Mutating a nanobody against a colicin E3-like ribonuclease domain

The target is a colicin E3-like ribonuclease domain-containing protein from Mycobacteriales.

Target sequence: MTYTPLPRDSPFLAGLERVSRNGGPHRFRDDDYIYEYDPTHGGELEIYNRQGYHRGVANVMTGEVIKPAVKGRRIDV

Starting nanobody, numbered sequentially along the chain: QVQLVESGGGLVQAGGSLRLSCAASGFTSRNGPRYWYRQAPGKEREWVAAITGFGEFTEYADSVKGRFTISRDNAKNTVYLQMNSLKPEDTAVYYCYVTRGLTYWGQGTQVTVSA

Predicted complex (target, then binder):
Amino acid sequence: MTYTPLPRDSPFLAGLERVSRNGGPHRFRDDDYIYEYDPTHGGELEIYNRQGYHRGVANVMTGEVIKPAVKGRRIDV
Amino acid sequence: QVQLVESGGGLVQAGGSLRLSCAASGFTSRNGPRYWYRQAPGKEREWVAAITGFGEFTEYADSVKGRFTISRDNAKNTVYLQMNSLKPEDTAVYYCYVTRGLTYWGQGTQVTVSA
Repeated sequence: MTYTPLPRDSPFLAGLERVSRNGGPHRFRDDDYIYEYDPTHGGELEIYNRQGYHRGVANVMTGEVIKPAVKGRRIDV
Repeated sequence: QVQLVESGGGLVQAGGSLRLSCAASGFTSRNGPRYWYRQAPGKEREWVAAITGFGEFTEYADSVKGRFTISRDNAKNTVYLQMNSLKPEDTAVYYCYVTRGLTYWGQGTQVTVSA
């Protein structure tokens, strides 16, 4: 399992608001979704709705959904 | 149906300016992020600029910083790219790009910058 740091030059992330956090994964948002950076698997974005339920996984550079929602996967919002 | 329609391309001499528009329709939300990409002949499509949903933050590729400005008008569901000090290297088809679970590309608008 390879750690992949948050890319400094992601086009997709350039359009999102960074969420300030003390600890935890890098978090971004738009009006509908929360995105958390997962440095494993070559670097991916976990997508959650505004209630914190998982909605899929996106390519960090493009925002294209590459994996489906995982039932029961959540974050604190 | 979701549609993205770019306009404003054309032929311009080096040093000139153009303003591109991308009108979006068929989306239920008008406040998501917006992006410009371009593709020169024989090259991979490359990112140019991004803007956040309410326009509070913008980012640019290094090759266009200081020359290009992205902006938006959410009432018209339209994103713009003001291109100043154009160079022959800016010659490309310019695309707008939106993602909200699915990805959407416009058909593109040709920009040709003559020496």

All structures and outcomes here are computed predictions, not laboratory measurements.

Trial 1 applies p.Pro33Ser/p.Tyr97Ser/p.Gly101Thr/p.Thr103Asn to the starting design, and what this does, basically, is sharply reduce predicted binding. In the original, CDR1's Pro33 rests against target Gly15 and Asp30. In CDR3, Tyr97 hydrogen-bonds to the target's Thr62 backbone, Gly101 grazes its Val65, and Thr103 leans on its Glu64. The variant cannot be placed reliably, so its contacts are unknown and no single mutation can be blamed.

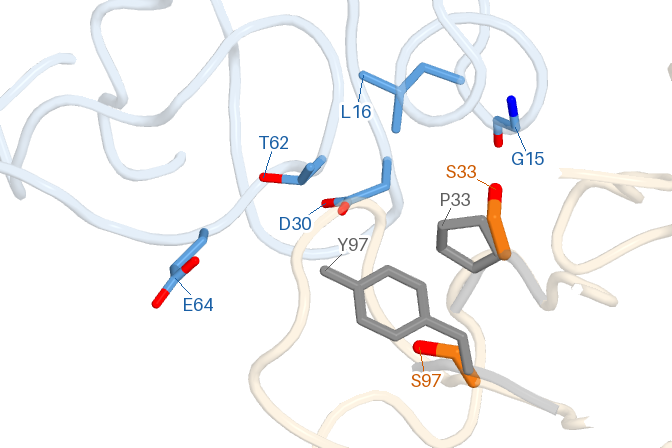
p.Pro33Ser/p.Tyr97Ser overlaid on the earlier pose near target Gly15, Asp30 and Thr62, with old side chains gray, new ones orange and target residues blue. In every panel, a dashed line is a polar contact in that particular model; a bond that most other predictions lack is treated as absent in the text.

In trial 2, p.Pro33Val/p.Ala50Val/p.Glu56Asp/p.Thr99Ser is likely a major setback for predicted binding. Besides replacing Pro33, it enlarges CDR2's Ala50, which sits against target Ala14, and keeps a negative charge at binder position 56, near target Glu17. It also trims CDR3's Thr99, which touches target Phe12 and Gly63 and hydrogen-bonds to the latter's backbone. These modest changes together leave no dependable pose.

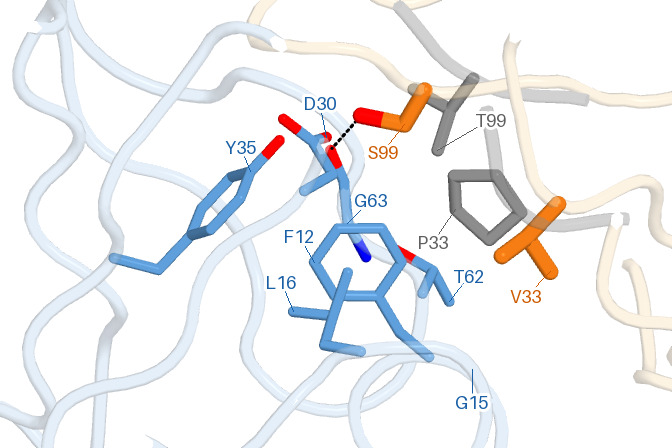
p.Pro33Val/p.Thr99Ser with target Phe12, Gly15, Asp30 and Gly63.

Trial 3 tests p.Ser29Gly/p.Pro33Ile/p.Tyr35Trp/p.Thr103Ser, which, with the current lead as the baseline, greatly lowers predicted affinity. The binder's Tyr35 normally lies across Pro11, Phe12 and Gly15 of a target helix and hydrogen-bonds to the Phe12 backbone. Tryptophan is larger and lacks that hydroxyl, so it may fit poorly, but the companion mutations and an uncertain pose leave the cause open.

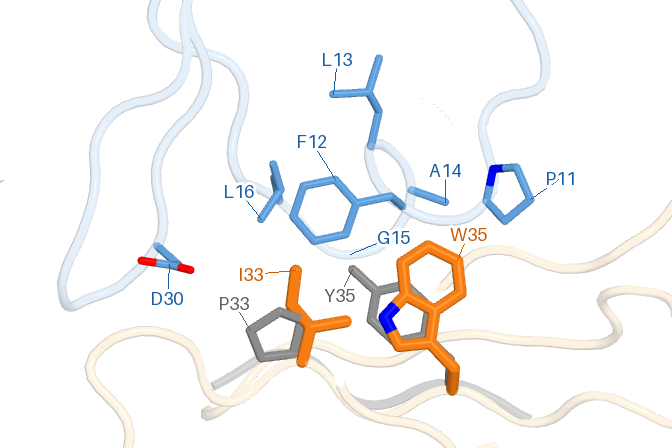
p.Pro33Ile/p.Tyr35Trp overlaid on the earlier pose, beside target Pro11 through Leu16 and Asp30.

In trial 4, p.Ser29Ile probably impairs binding severely, according to the prediction. Ser29, in CDR1, only brushes target Asp32, yet with isoleucine there the complex is no longer modelled with confidence. So faint a contact does not explain so large a loss.

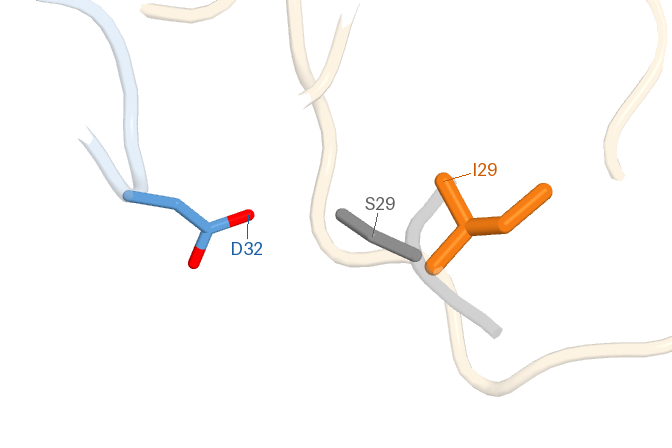
p.Ser29Ile with target Asp32.

Trial 5 grafts p.Pro33Trp onto the current lead and greatly loosens its predicted grip. The proline's contacts with target Gly15 and Asp30 give way to no trustworthy arrangement. This mutation stands alone, so position 33 itself matters. Proline is compact and restrains the backbone, and every replacement tried so far may sacrifice that shape.

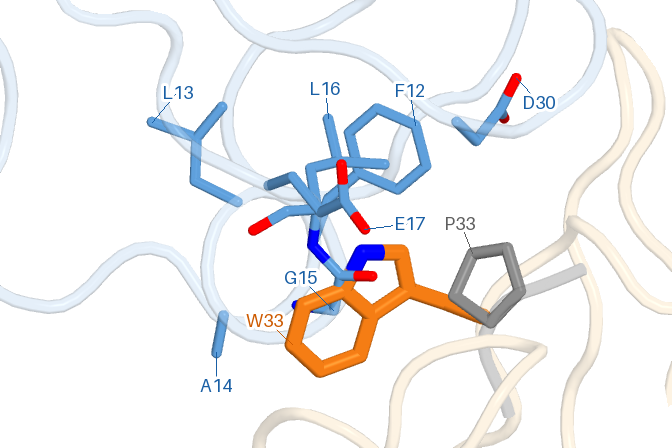
p.Pro33Trp overlaid on the earlier pose, beside target Phe12 through Glu17 and Asp30.

Trial 6 brings p.Ser29Ala/p.Pro33Tyr/p.Tyr35Trp/p.Glu59Gln, whose predicted effect is, basically, much weaker binding. It enlarges both binder residues 33 and 35 beside target Gly15, and neutralizes CDR2's Glu59, which touches target Ala14. No reliable pose emerges. Losing Pro33 might be enough, so this says little about Glu59. The starting design remains the current lead.

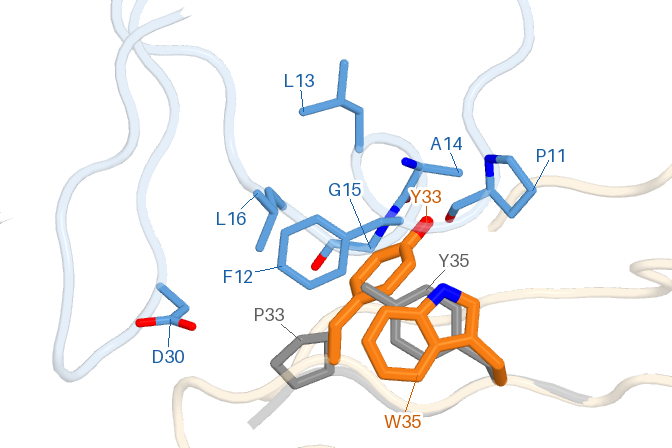
p.Pro33Tyr/p.Tyr35Trp overlaid on the earlier pose, near target Pro11, Phe12, Gly15 and Asp30.

In trial 7, p.Gly101Leu is likely a large improvement in predicted binding. Where glycine merely skimmed target Val65, leucine reaches from CDR3 to the target's loop residue Tyr33 and strand residues Ile47 and Arg55. The binder's neighboring Arg100 also settles against target Asp30. An aromatic ring, an aliphatic side chain and the hydrocarbon stem of an arginine can form a hydrophobic patch, and leucine appears to cover one that glycine left vacant. This variant becomes the current lead.

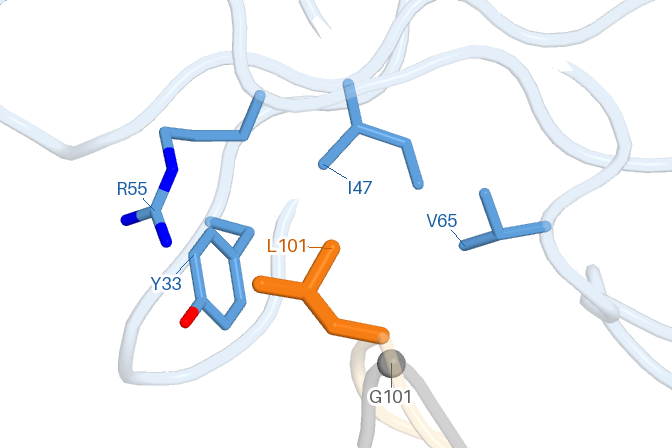
p.Gly101Leu with target Tyr33, Ile47, Arg55 and Val65.

Trial 8 makes p.Leu101Arg, which lowers predicted affinity far below the new baseline. Arginine only glances off target Tyr33 and Val65, giving up leucine's contacts with Ile47 and Arg55, and binder Arg100 loses its close fit against target Asp30. The patch seems to need nonpolar bulk, and a positive charge may also be repelled by target Arg55. Leu101 stays.

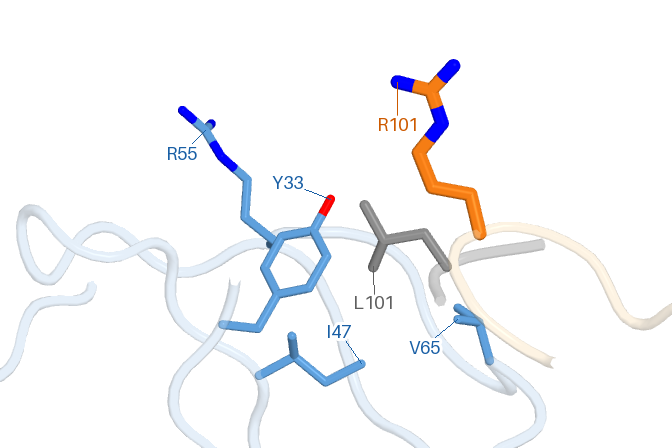
p.Leu101Arg with target Tyr33, Ile47, Arg55 and Val65.

In trial 9, p.Phe54Ser probably improves binding, as modelled. In the current lead this CDR2 phenylalanine hardly meets target Asp31, and the serine has similarly light contact with target Glu17. Binder Arg30 gains contact with target Asp31, while binder Thr52 loses target Leu16 and binder Arg100 loses its packing and salt bridge with target Asp30. These mixed changes do not clearly explain the gain, though a small polar residue may suit the acidic surroundings better than a poorly buried ring. Ser54 joins Leu101 in the current lead.

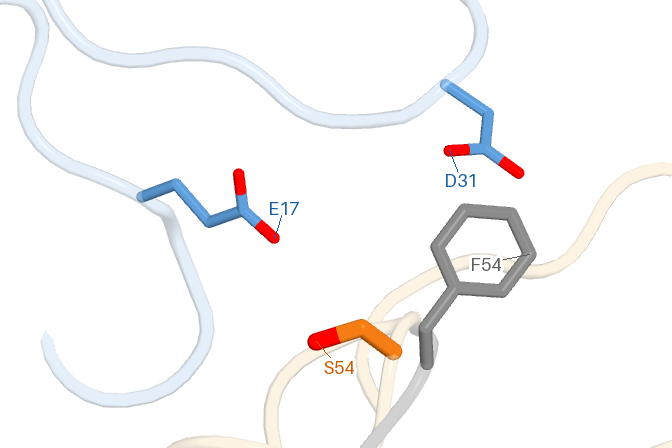
p.Phe54Ser with target Glu17 and Asp31.

Grafting p.Pro33Lys onto the current lead in trial 10 drastically loosens its predicted grip. The proline here nestles against target Gly15, Leu16 and Asp30. Lysine could in principle pair with that aspartate, but the variant finds no convincing pose. Complementary charge apparently cannot replace proline's shape.

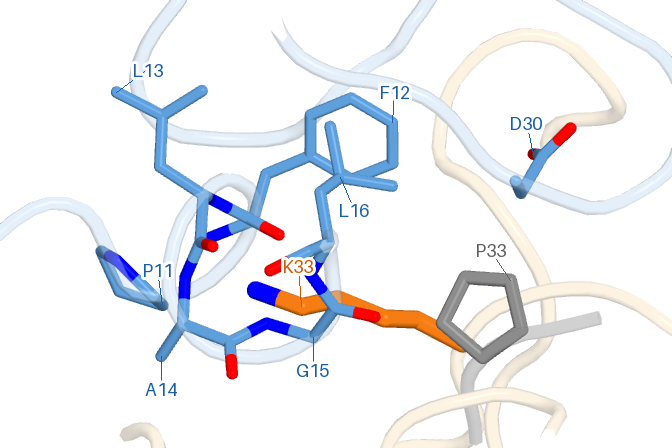
p.Pro33Lys overlaid on the earlier pose, near target Gly15, Leu16 and Asp30.

Trial 11 combines p.Asn31Gln/p.Tyr35Thr/p.Thr52Ala/p.Ser54Lys, and what it does, basically, is cut predicted binding steeply. Beforehand, binder Asn31 makes a backbone hydrogen bond with target Asp31, Thr52 touches target Gly15 and Glu17, and Ser54 just reaches Glu17. Threonine at binder position 35 is probably too short to reproduce tyrosine's hold on the target helix, but the variant's placement is uncertain and the mutations cannot be separated.

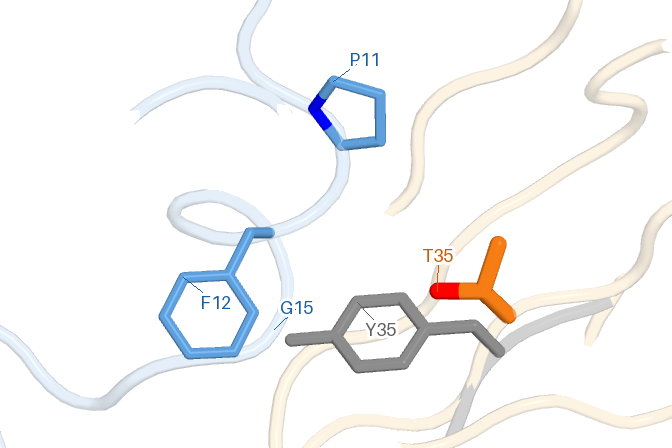
p.Tyr35Thr with target Pro11, Phe12 and Gly15.

In trial 12, p.Pro33His is likely a severe setback for predicted affinity. Histidine offers a ring but lacks proline's backbone restraint, and no credible pose replaces the fit against target Gly15, Leu16 and Asp30. Aromatic, charged and polar replacements have now each fared badly alone, pointing to a need for proline's particular geometry.

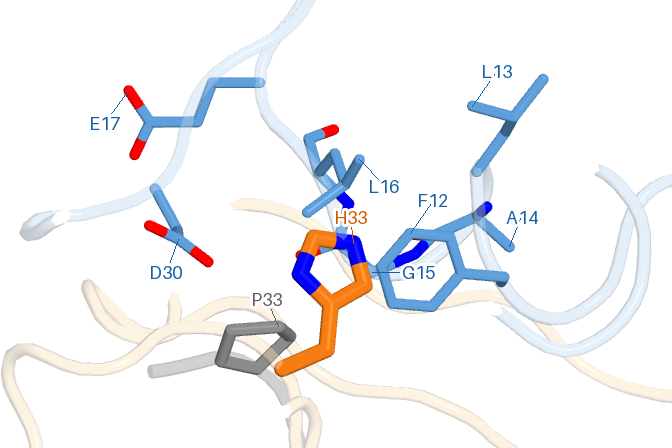
p.Pro33His overlaid on the earlier pose, near target Gly15, Leu16 and Asp30.

Trial 13 tests p.Thr103Val, which keeps predicted affinity at about the current lead's baseline. Valine has nearly threonine's shape and rests on target Glu64 just as threonine does, suggesting that the hydroxyl contributes little. Binder Leu101 gains contact with target Val65, while binder Arg30 loses target Asp31. The mutation is not retained here.

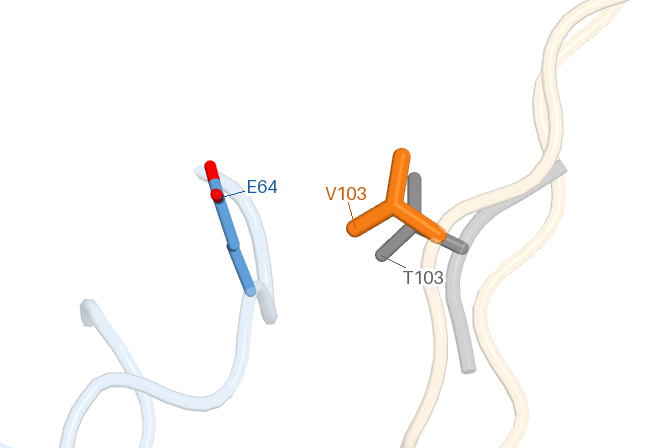
p.Thr103Val with target Glu64.

In trial 14, p.Ala50Trp probably impairs binding heavily, by the prediction. Binder Ala50 meets Ala14 on the target helix, and with tryptophan the complex has no well-defined pose. Two alanines in contact suggest little spare room, which is also consistent with the earlier variant carrying valine here.

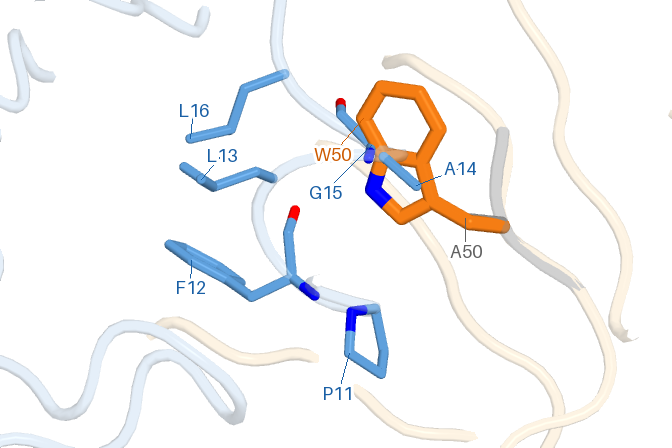
p.Ala50Trp overlaid on the earlier pose, beside target Pro11 through Leu16.

Trial 15 grafts p.Glu56Arg/p.Phe57Arg/p.Thr99Ala/p.Thr103Val onto the current lead and improves its predicted grip. In CDR2, neither Glu56 nor Phe57 has steady target contact in that lead. Now Arg56 brushes target Glu17, while Arg57 lies against target Ala14 and hydrogen-bonds to the Leu16 backbone. In CDR3, Ala99 still touches target Phe12 and Gly63 despite losing the hydrogen bond, and Val103 stays on target Glu64.

Elsewhere, binder Arg100 regains its salt bridge with target Asp30 and adds a hydrogen bond to the target's Tyr35. Binder Thr52 recovers target Leu16, while binder Arg30 loses target Asp31. Added positive charge plausibly suits this acidic region, but no mutation can be credited individually, and Val103 alone made little difference. All four enter the current lead.

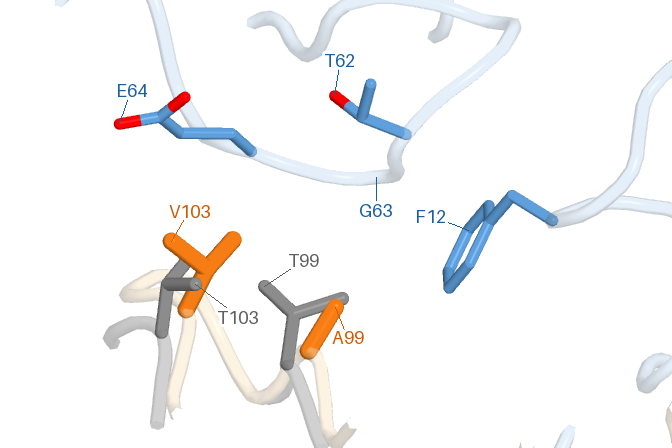
p.Thr99Ala/p.Thr103Val with target Phe12, Thr62, Gly63 and Glu64.

Trial 16 introduces p.Tyr35Met/p.Ser54Asn/p.Arg57Tyr/p.Tyr97Gln, which, basically, reduces predicted binding by a wide margin. Binder Met35 keeps target Phe12 but loses Pro11, Gly15 and the backbone hydrogen bond. Binder Tyr57 trades arginine's contacts with target Ala14 and Leu16 for contact with Glu17, and binder Gln97 scarcely reaches target Thr62. Binder Thr52 also loses target Gly15, and Arg100 loses the target's Tyr33 and Tyr35. A new hydrogen bond from binder Asn54 to target Glu17 apparently cannot offset the lost bonds to the target backbone, though their separate costs are unknown. The current lead stands.

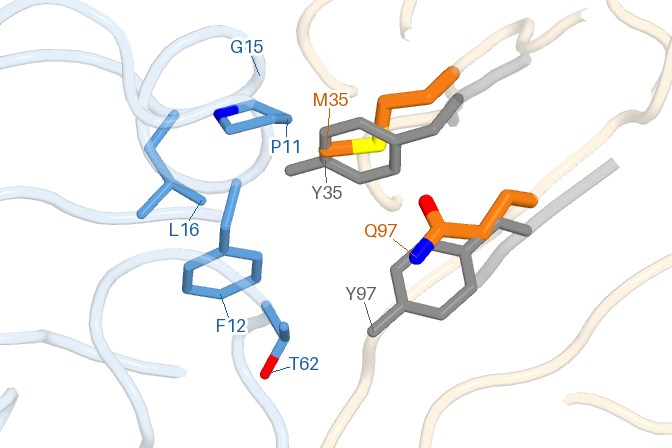
p.Tyr35Met/p.Tyr97Gln with target Pro11, Phe12, Gly15, Leu16 and Thr62.

The best design overall comes from trial 15 and carries p.Phe54Ser/p.Glu56Arg/p.Phe57Arg/p.Thr99Ala/p.Gly101Leu/p.Thr103Val. Its interface is modelled with confidence, and it is predicted to bind far better than the start.

Final sequence: QVQLVESGGGLVQAGGSLRLSCAASGFTSRNGPRYWYRQAPGKEREWVAAITGSGRRTEYADSVKGRFTISRDNAKNTVYLQMNSLKPEDTAVYYCYVARLLVYWGQGTQVTVSA

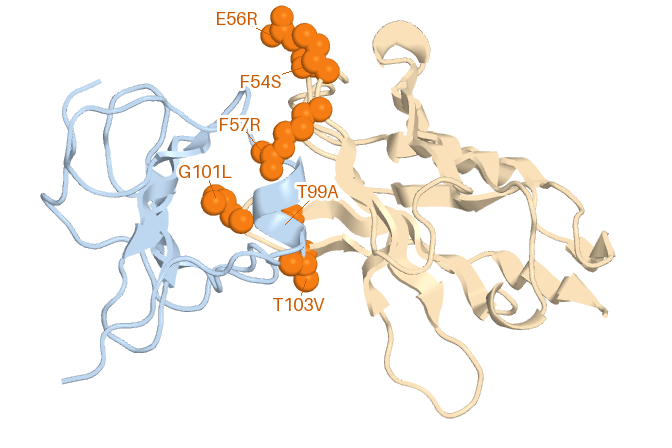
The whole final complex, with the target pale blue, the binder pale orange and side chains that differ from the start as orange spheres.

The predictions favor a binder that closely fits the target helix from Pro11 to Gly15, using Pro33, Tyr35, a small residue at 50, and support from Trp47, Thr52 and Glu59. They also favor leucine at binder position 101, covering target Tyr33, Ile47, Arg55 and Val65, which gives the clearest single gain. Binder Arg100 supplies positive charge for target Asp30 and Asp32, Asn31 hydrogen-bonds to target Asp31, and Tyr97 and Arg57 bond to the target backbone at Thr62 and Leu16. Serine is preferred to phenylalanine at binder position 54, and either threonine or valine serves at 103. Arg56, Arg57 and Ala99 are supported only as a group.

The predictions argue against replacing binder Pro33, or placing bulk at 50, isoleucine at 29 or arginine at 101. Changing binder Tyr35 or Tyr97 also looks risky, although each is only ever altered alongside other mutations.